Reading a nanobody interface with a Gemmata TIGR03067 protein

The starting design is a 113-residue nanobody that sits on its target mainly through CDR1 and CDR2. The target is a TIGR03067 domain-containing protein from Gemmata, possibly just one domain of it. All structures and binding effects here are computed, and none is measured.

Target sequence: MRIPLLTVLTTIALVLAPARGADETTEKELKRFQGEWKVVELTKDGETRKRDKLKDQAWSFKGDKLVPLDNKDDVATIKIDPSKKPAALDIIDKSGDRVESIYKFTGDDKLTICGQTDGKRPTEFAAKKGSGAMLFVLERVKK

Starting design: EVQLVESGGGVVQPGGSLRLSCVASRIISSYNSMAWYRQTPGNQRDWLATILFMSIKEYADSVKGRFTVSRDNAKNTVYLQMNSLRPEDTALYYCRDEDNGYWGQGTLVTVSS

Here is the predicted structure of the unmutated complex.
């Protein structure tokens, strides 16, 4: 029994096509990140630092890049999956080290990110004492 | 199991500058918090500065404006730039992996008038 060459080509095309809609949804969500964000709270090891300790600390999202404004050489690449619960944010530094984080938006101007020192994805937005988690609250810089 | 090796200590005049380096023997996650401490004889180690994920930095009041912490994760290296050095900055300087509790062996800084 001979397998038609056309059947193999059709199968390859079908595998490629379904990813398009997910890419567009992810692209729309990535647009919500864009711009400059000041870090207004950081919780680590159960202790919260607020804006008066963090006022000079801001991050910029440009495309799929995350850039600290006071050290533009410390650029990372981000990848998101808004279909996960909590929504997933991977942060990949220049050395290729991947930190699997979670994120949520509160309106258009507040972003919460949580990650862990072992790089594994957290299941909750918390940074309790001894957990190894860091919880960042960011507010959009308005122009 | 991670070794931290400090270098760059030495003798300087008051008002001088030094740059300390801390090299880790293994890749340290960008989520790891790295810190600098110093110790004088008979005293506890004093925290000076911490660098956190994506270059978030904290400083002790005693060194804020004079010391700058930075990191290069591709080189597994943390730096302490020390400017406007004073005799009271004379100490053994340690780096620490804050999340895993690893300490370096220290590097000596002497500021003599």
């Amino acid at each position: 029994m001979r397998i038609p060459l056309l059947t193999v080509l059709t199968t390859i095309a079908l595998v490629l096509a379904p990813a398009r809609g997910a890419d567009e949804t992810t692209e729309k969500e990535l647009k919500r990140f864009q711009g400059e964000w000041k870090v207004v709270e950081l919780t680590k090891d159960g202790e919260t630092r607020k804006r008066d300790k963090l006022k000079d600390q801001a991050w910029s999202f440009k495309g799929d890049k995350l850039v600290p404004l006071d050290n533009k050489d410390d650029v990372a690449t981000i990848k998101i999956d808004p279909s996960k619960k909590p929504a997933a944010l991977d942060i990949i530094d220049k050395s290729g080290d991947r930190v699997e984080s979670i994120y949520k938006f509160t309106g258009d101007d507040k972003l919460t990110i949580c990650g862990q020192t072992d790089g594994k994805r957290p299941t909750e937005f918390a940074a309790k004492k001894g957990s190894g988690a860091m919880l960042f609250v960011l507010e959009r810089v308005k122009k | 199991e991670v070794q931290l090796v400090e270098s760059g200590g030495g003798v300087v005049q008051p008002g001088g500058s030094l740059r300390l380096s801390c090299v880790a023997s293994r890749i340290i996650s960008s989520y790891n918090s790295m810190a600098w401490y110093r110790q004088t004889p008979g005293n506890q180690r004093d925290w000076l500065a911490t660098i956190l994920f994506m270059s978030i930095k904290e400083y002790a009041d005693s060194v804020k404006g004079r010391f700058t912490v930075s990191r290069d994760n591709a080189k597994n290296t943390v730096y302490l730039q020390m400017n406007s050095l004073r005799p009271e900055d004379t100490a053994l300087y340690y780096c620490r992996d804050e999340d895993n509790g690893y300490w370096g062996q220290g590097t000596l800084v002497t500021v003599s008038s």

Numbering runs sequentially along each chain, without an antibody scheme. The binder's CDR2 lies against a largely nonpolar set of target side chains, including Trp59, Leu66, Ile91, Met134 and Phe136, mostly on strands. CDR1 meets the target around Asp97 and Val99, and CDR3 reaches target Lys44 and Thr117. Each design is compared with the parent sequence, the best so far, which stays in place unless a replacement is named.

1. Problem: In the binder's CDR2, Leu52 rests on target Lys44, and Ile56 on target Val39, Gln57 and Trp59. Which way does predicted affinity move with Leu52Gln and Ile56Tyr together? Solution: Downward. Gln52 shifts to target Met134, Tyr56 lies against target Leu42, Leu54, Gln57 and Phe136, and binder Met54 loses target Pro68. Added polarity and bulk may disturb the loop's fit, but this design cannot separate the two mutations.

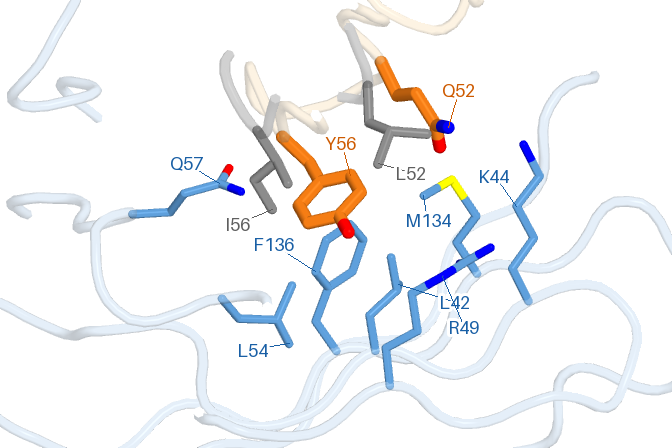
Leu52Gln and Ile56Tyr near target Leu42, Lys44, Gln57, Met134 and Phe136, with old side chains in gray, new ones in orange and target residues in blue. These views use one predicted model apiece and draw its polar contacts as dashes; the text counts only contacts that most of the models share.

2. Problem: Binder Ser30, in CDR1, hydrogen-bonds through its backbone to target Asp97. What is the verdict on Ser30His? Solution: Neutral, by prediction. Histidine keeps that bond and adds one to target Asp93, while binder Tyr31 and Asn73 also gain hydrogen bonds. These may do little more than replace bonds to water.

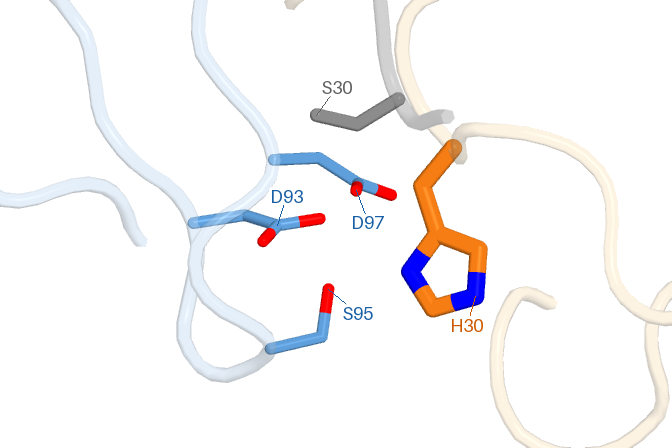
Ser30His with target Asp93, Ser95 and Asp97, the old binder laid onto the new pose.

3. Problem: Does Ser30Gly, which removes the side chain from the same binder residue bonded to target Asp97, improve recognition? Solution: No; modelled recognition is essentially unaffected. Glycine only grazes target Asp93 and Asp97, while binder Tyr31 gains a hydrogen bond to the backbone of target Asp93. With both larger and smaller residues tolerated, position 30 seems undemanding.

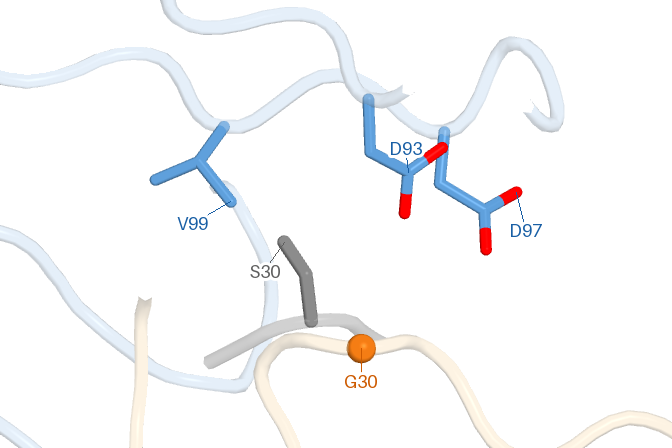
Ser30Gly with target Asp93, Asp97 and Val99.

4. Problem: Binder Phe53, in CDR2, nestles against target Trp59, Ile91, Met134 and Phe136. How does Phe53Asn alter the interaction? Solution: The predicted interaction is greatly diminished. The complex has no reliable modelled arrangement, so new contacts cannot be assigned. A small polar amide is probably a poor substitute for a ring among four hydrophobic side chains.

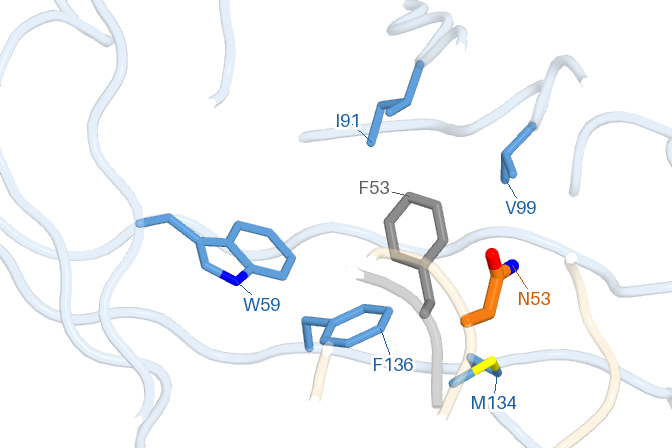
Phe53Asn with target Trp59, Ile91, Val99, Met134 and Phe136.

5. Problem: Binder Asn32, in CDR1, just brushes target Thr117. Which direction does affinity take with Asn32Gln? Solution: It is expected to stay about where it is. The longer amide finds no lasting partner on the target, and there was apparently little to lose.

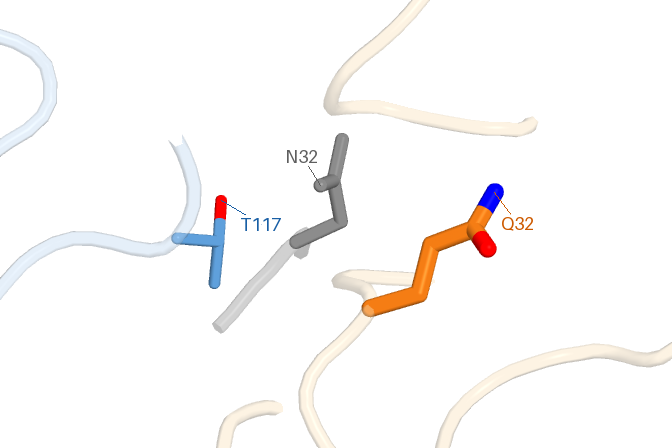
Asn32Gln with target Thr117.

6. Problem: Binder Glu58, in CDR2, lies against target Arg49 and forms a salt bridge with it. What is the verdict on Glu58Leu? Solution: Beneficial in the prediction, and this design becomes the parent sequence. Leucine still touches Arg49 and adds target Leu42, while binder Tyr31 gains contact with target Asp97. Salt bridges compete with water, so covering nonpolar surface plausibly pays more here than pairing charges.

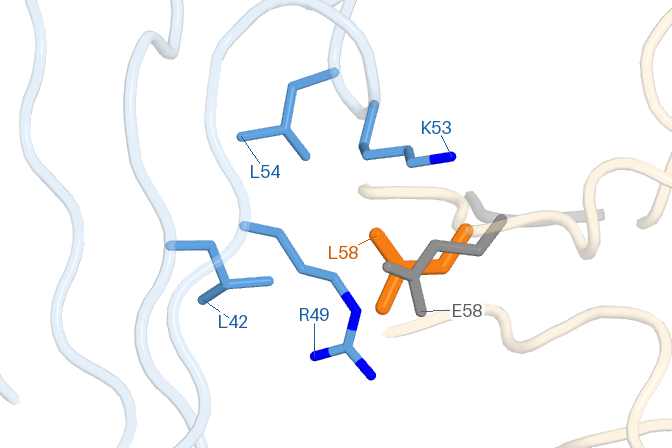
Glu58Leu with target Leu42, Arg49, Lys53 and Leu54.

7. Problem: Binder Ser29, in CDR1, hydrogen-bonds to target Asp97. Does Ser29Thr confer improved recognition? Solution: No, predicted recognition worsens. Threonine only skims target Asp97 and Thr117. Binder Tyr31 loses its contact with Asp97, and binder Asp61 its salt bridge to target Lys53. The extra methyl group may turn the hydroxyl away and nudge the pose.

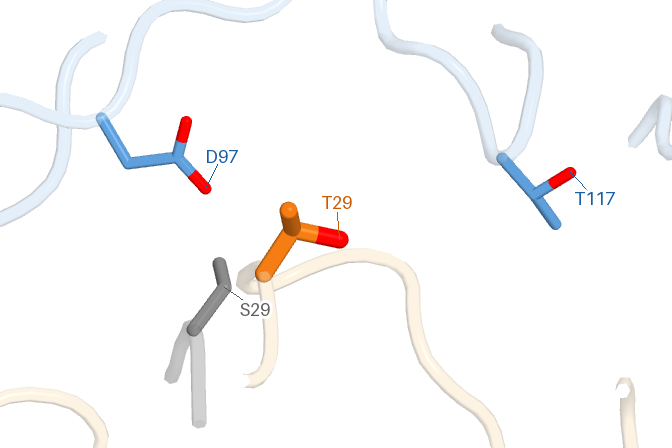
Ser29Thr with target Asp97 and Thr117.

8. Problem: Binder Met54, in CDR2, contacts target Trp59, Leu66, Pro68 and Ala76, and its backbone hydrogen-bonds to Trp59. How does Met54Ile alter the interaction? Solution: The computed interaction is sharply diminished. Isoleucine touches only target Trp59 and Ile91, and the backbone bond goes. Binder Ser55 and Ile56 each lose a contact, though Tyr31 and Asp99 each gain one. Being hydrophobic is seemingly not enough: a shorter, branched side chain may be unable to follow methionine's path.

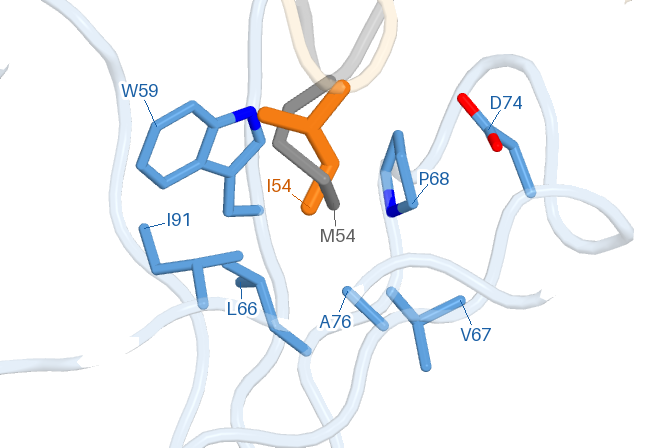
Met54Ile with target Trp59, Leu66, Pro68, Ala76 and Ile91.

9. Problem: In the current parent sequence, Ile56 sits against target Gln57, Trp59 and Phe136. Which way does affinity move with Ile56Tyr alone? Solution: Downward, according to the prediction. Tyrosine keeps those partners and adds target Val39, Leu42 and Leu54, but the binder loses the hydrogen bond from Ser55 to target Asn71 and the salt bridge from Asp61 to target Lys53. The ring may win its contacts by displacing its neighbours. This could also account for design 1, leaving the effect of Leu52Gln unknown.

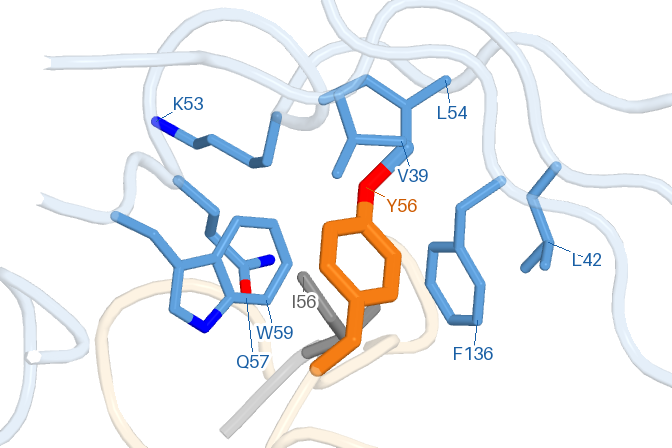
Ile56Tyr with target Val39, Leu42, Leu54, Gln57, Trp59 and Phe136.

10. Problem: Binder Tyr31, in CDR1, touches target Ile91, Asp93, Asp97, Val99 and Thr117, and hydrogen-bonds to the backbone of Asp93. What is the verdict on Tyr31Phe? Solution: Predicted to be beneficial, so it joins Glu58Leu in the parent sequence. The ring gives up the hydrogen bond and Thr117 but adds target Ile92 and Arg98. Binder Leu52 trades target Lys44 for Phe136, and binder Asn73 bonds to target Asp74. Without a hydroxyl to satisfy, the ring may settle more freely against nonpolar surface.

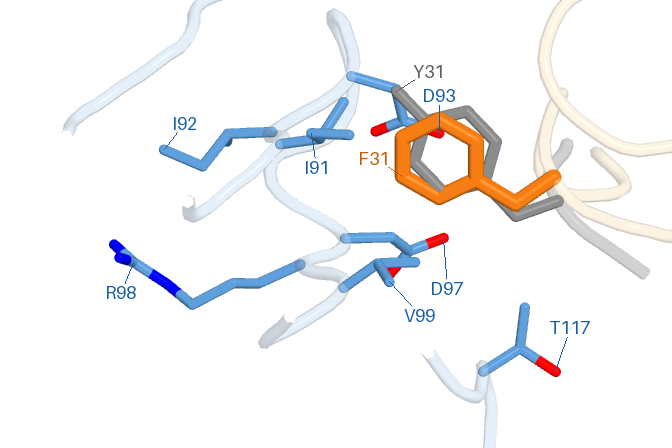
Tyr31Phe with target Ile91, Ile92, Asp93, Asp97, Arg98 and Val99.

11. Problem: Binder Asp99, in CDR3, now makes only glancing contact with target Thr117. Does Asp99Gly improve recognition? Solution: No; predicted recognition is about the same. Glycine has no consistent target contact, and binder Leu52 slips off target Phe136. The salt bridge from Asp99 to target Lys44 in the starting design is already absent from this parent, which may be why removing the charge matters little.

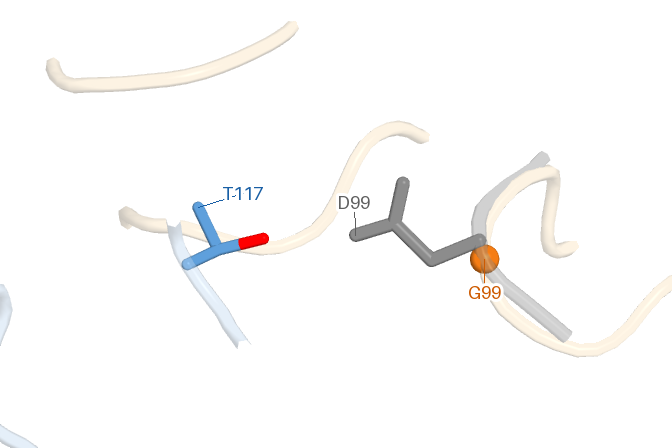
Asp99Gly with target Thr117.

12. Problem: Binder Ser55, in CDR2, rests on target Pro68 and hydrogen-bonds to target Asn71 and Asp74. How does Ser55Gln alter the interaction? Solution: It leaves the modelled interaction largely unaltered. Glutamine lies against all three but bonds only to Asp74. The added contact probably offsets the lost bond along these polar target loops.

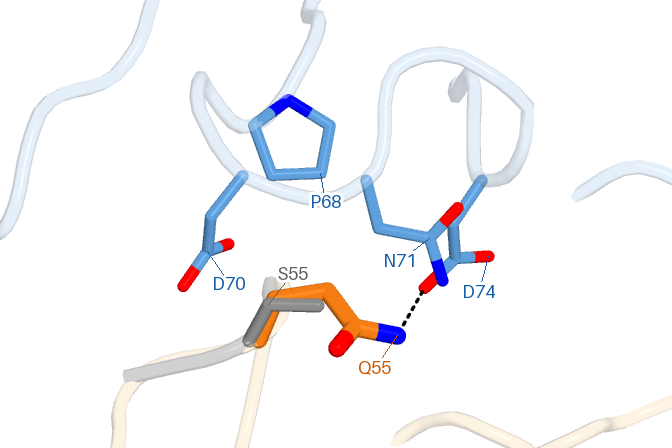
Ser55Gln with target Pro68, Asp70, Asn71 and Asp74.

13. Problem: Binder Asn100, in CDR3, has no persistent contact with the target. Which direction does affinity take with Asn100Ser? Solution: Neither; predicted affinity stays put. Serine is equally out of reach, which likely explains the result. Binder Ser30 loses a bond to target Asp93, and Leu52 a contact with target Phe136, at no evident cost.

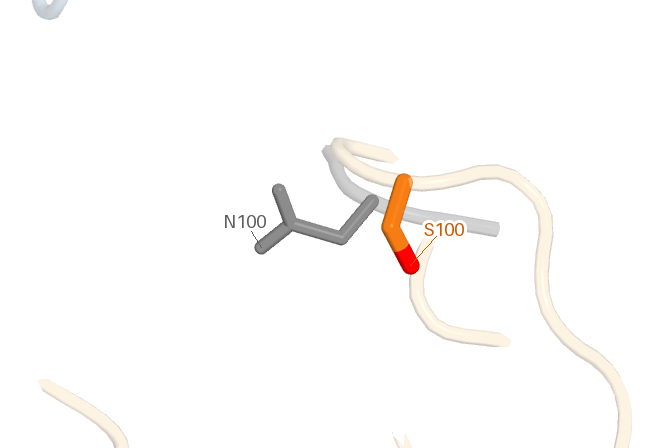
Asn100Ser, with no target residue close enough to be drawn.

14. Problem: In the binder's CDR2, Leu52 touches target Leu42 and Phe136, while Lys57 makes a backbone hydrogen bond to target Gln57 and a salt bridge to target Asp70. What is the verdict on Leu52Phe with Lys57Thr? Solution: Beneficial as computed, and both enter the parent sequence. Phe52 spans target Leu42, Lys44 and Met134. Thr57 gives up the salt bridge, keeps the backbone bond and adds another to target Gln57. CDR1 also shifts: binder Ser30 takes over from Ser29 in bonding to target Asp97, and Phe31 trades target Ile91 for Gly115. Broader packing or the new bond could be responsible, so neither mutation can claim the gain alone.

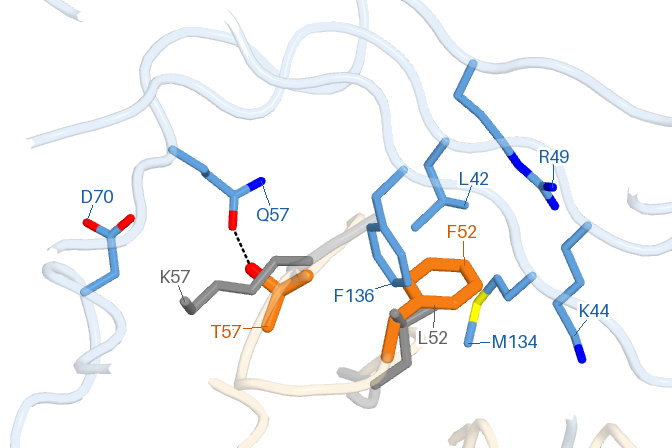
Leu52Phe and Lys57Thr with target Leu42, Lys44, Gln57, Asp70, Met134 and Phe136.

15. Problem: Binder Met54 retains its backbone bond to target Trp59 and its packing against target Trp59, Leu66, Pro68 and Ala76. Does Met54Arg confer improved recognition? Solution: No, predicted recognition worsens greatly. Arginine keeps the bond, still touches Trp59 and Ala76, and forms a salt bridge with target Asp74, but it leaves Leu66 and Pro68. Small gains elsewhere do not compensate. Isoleucine lost those same two partners, suggesting that this pocket needs a side chain that is both flexible and nonpolar.

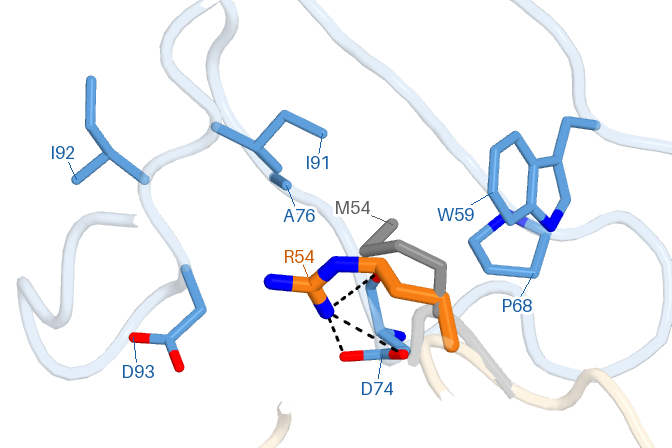
Met54Arg with target Trp59, Pro68, Asp74, Ala76 and Ile91.

16. Problem: Binder Thr57 hydrogen-bonds to target Gln57 through both backbone and side chain. How does Thr57Ser alter the interaction? Solution: The predicted interaction is practically unaltered. Serine keeps both bonds, although binder Ser33 loses contact with target Lys44. Threonine's methyl group appears dispensable.

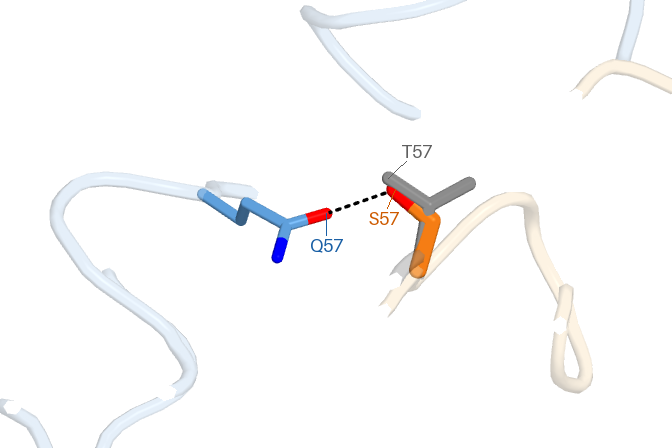
Thr57Ser with target Gln57.

17. Problem: Binder Phe31 now lies against target Val99, Gly115, Gln116, Thr117, Met134 and Phe136. Which way does affinity move with Phe31Thr? Solution: Downward in the model. Threonine gains hydrogen bonds involving target Lys44 and Thr117 but no longer reaches Gly115 or Phe136. Binder Ser33 and Asp99 also lose contacts, while Phe53 gains one. Since phenylalanine also outperforms tyrosine, nonpolar coverage seems to matter more here than hydrogen bonding.

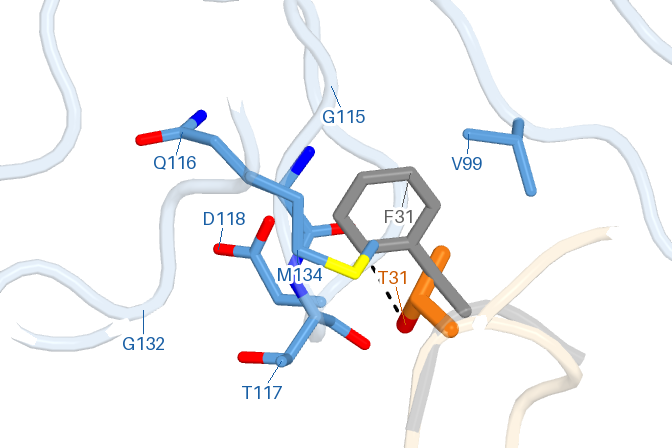
Phe31Thr with target Val99, Gly115, Gln116, Thr117 and Met134.

The best design overall is design 14, carrying Tyr31Phe, Leu52Phe, Lys57Thr and Glu58Leu. It is predicted to bind far better than the starting design, and its interface is modelled with confidence.

Final design: EVQLVESGGGVVQPGGSLRLSCVASRIISSFNSMAWYRQTPGNQRDWLATIFFMSITLYADSVKGRFTVSRDNAKNTVYLQMNSLRPEDTALYYCRDEDNGYWGQGTLVTVSS

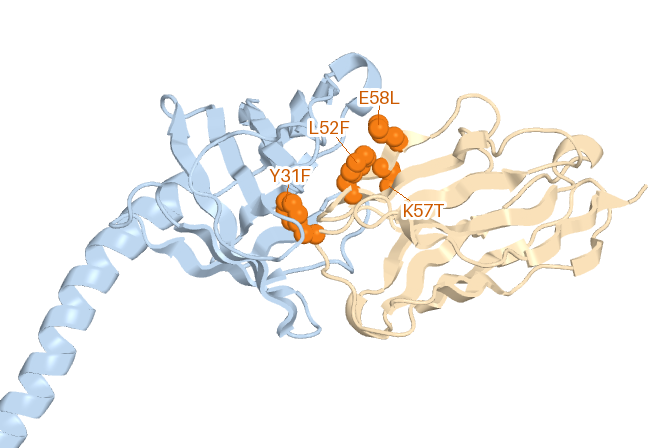
The whole final complex, with the target in pale blue, the binder in pale orange and the side chains that differ from the start as orange spheres.

For this target, the predictions favor well-fitted nonpolar side chains, with CDR2 and position 31 of CDR1 carrying the interface. The binder does best with phenylalanine at 53, by target Ile91 and Phe136; methionine at 54, reaching target Trp59, Leu66, Pro68 and Ala76; and phenylalanine at 31, over target Val99, Met134 and Phe136. Compact isoleucine suits binder position 56, and leucine suits 58, beside target Arg49. Phenylalanine at 52 and threonine at 57 are favored as a pair, with serine serving about as well at 57. Binder positions 30, 32, 55, 99 and 100 tolerate the mutations tried, without predicted gain.

The predictions argue against a small polar residue at binder position 31 or 53, branching or charge at 54, a bulky ring at 56, and threonine in place of Ser29. Above all, they discourage giving up close hydrophobic packing for an extra hydrogen bond or salt bridge.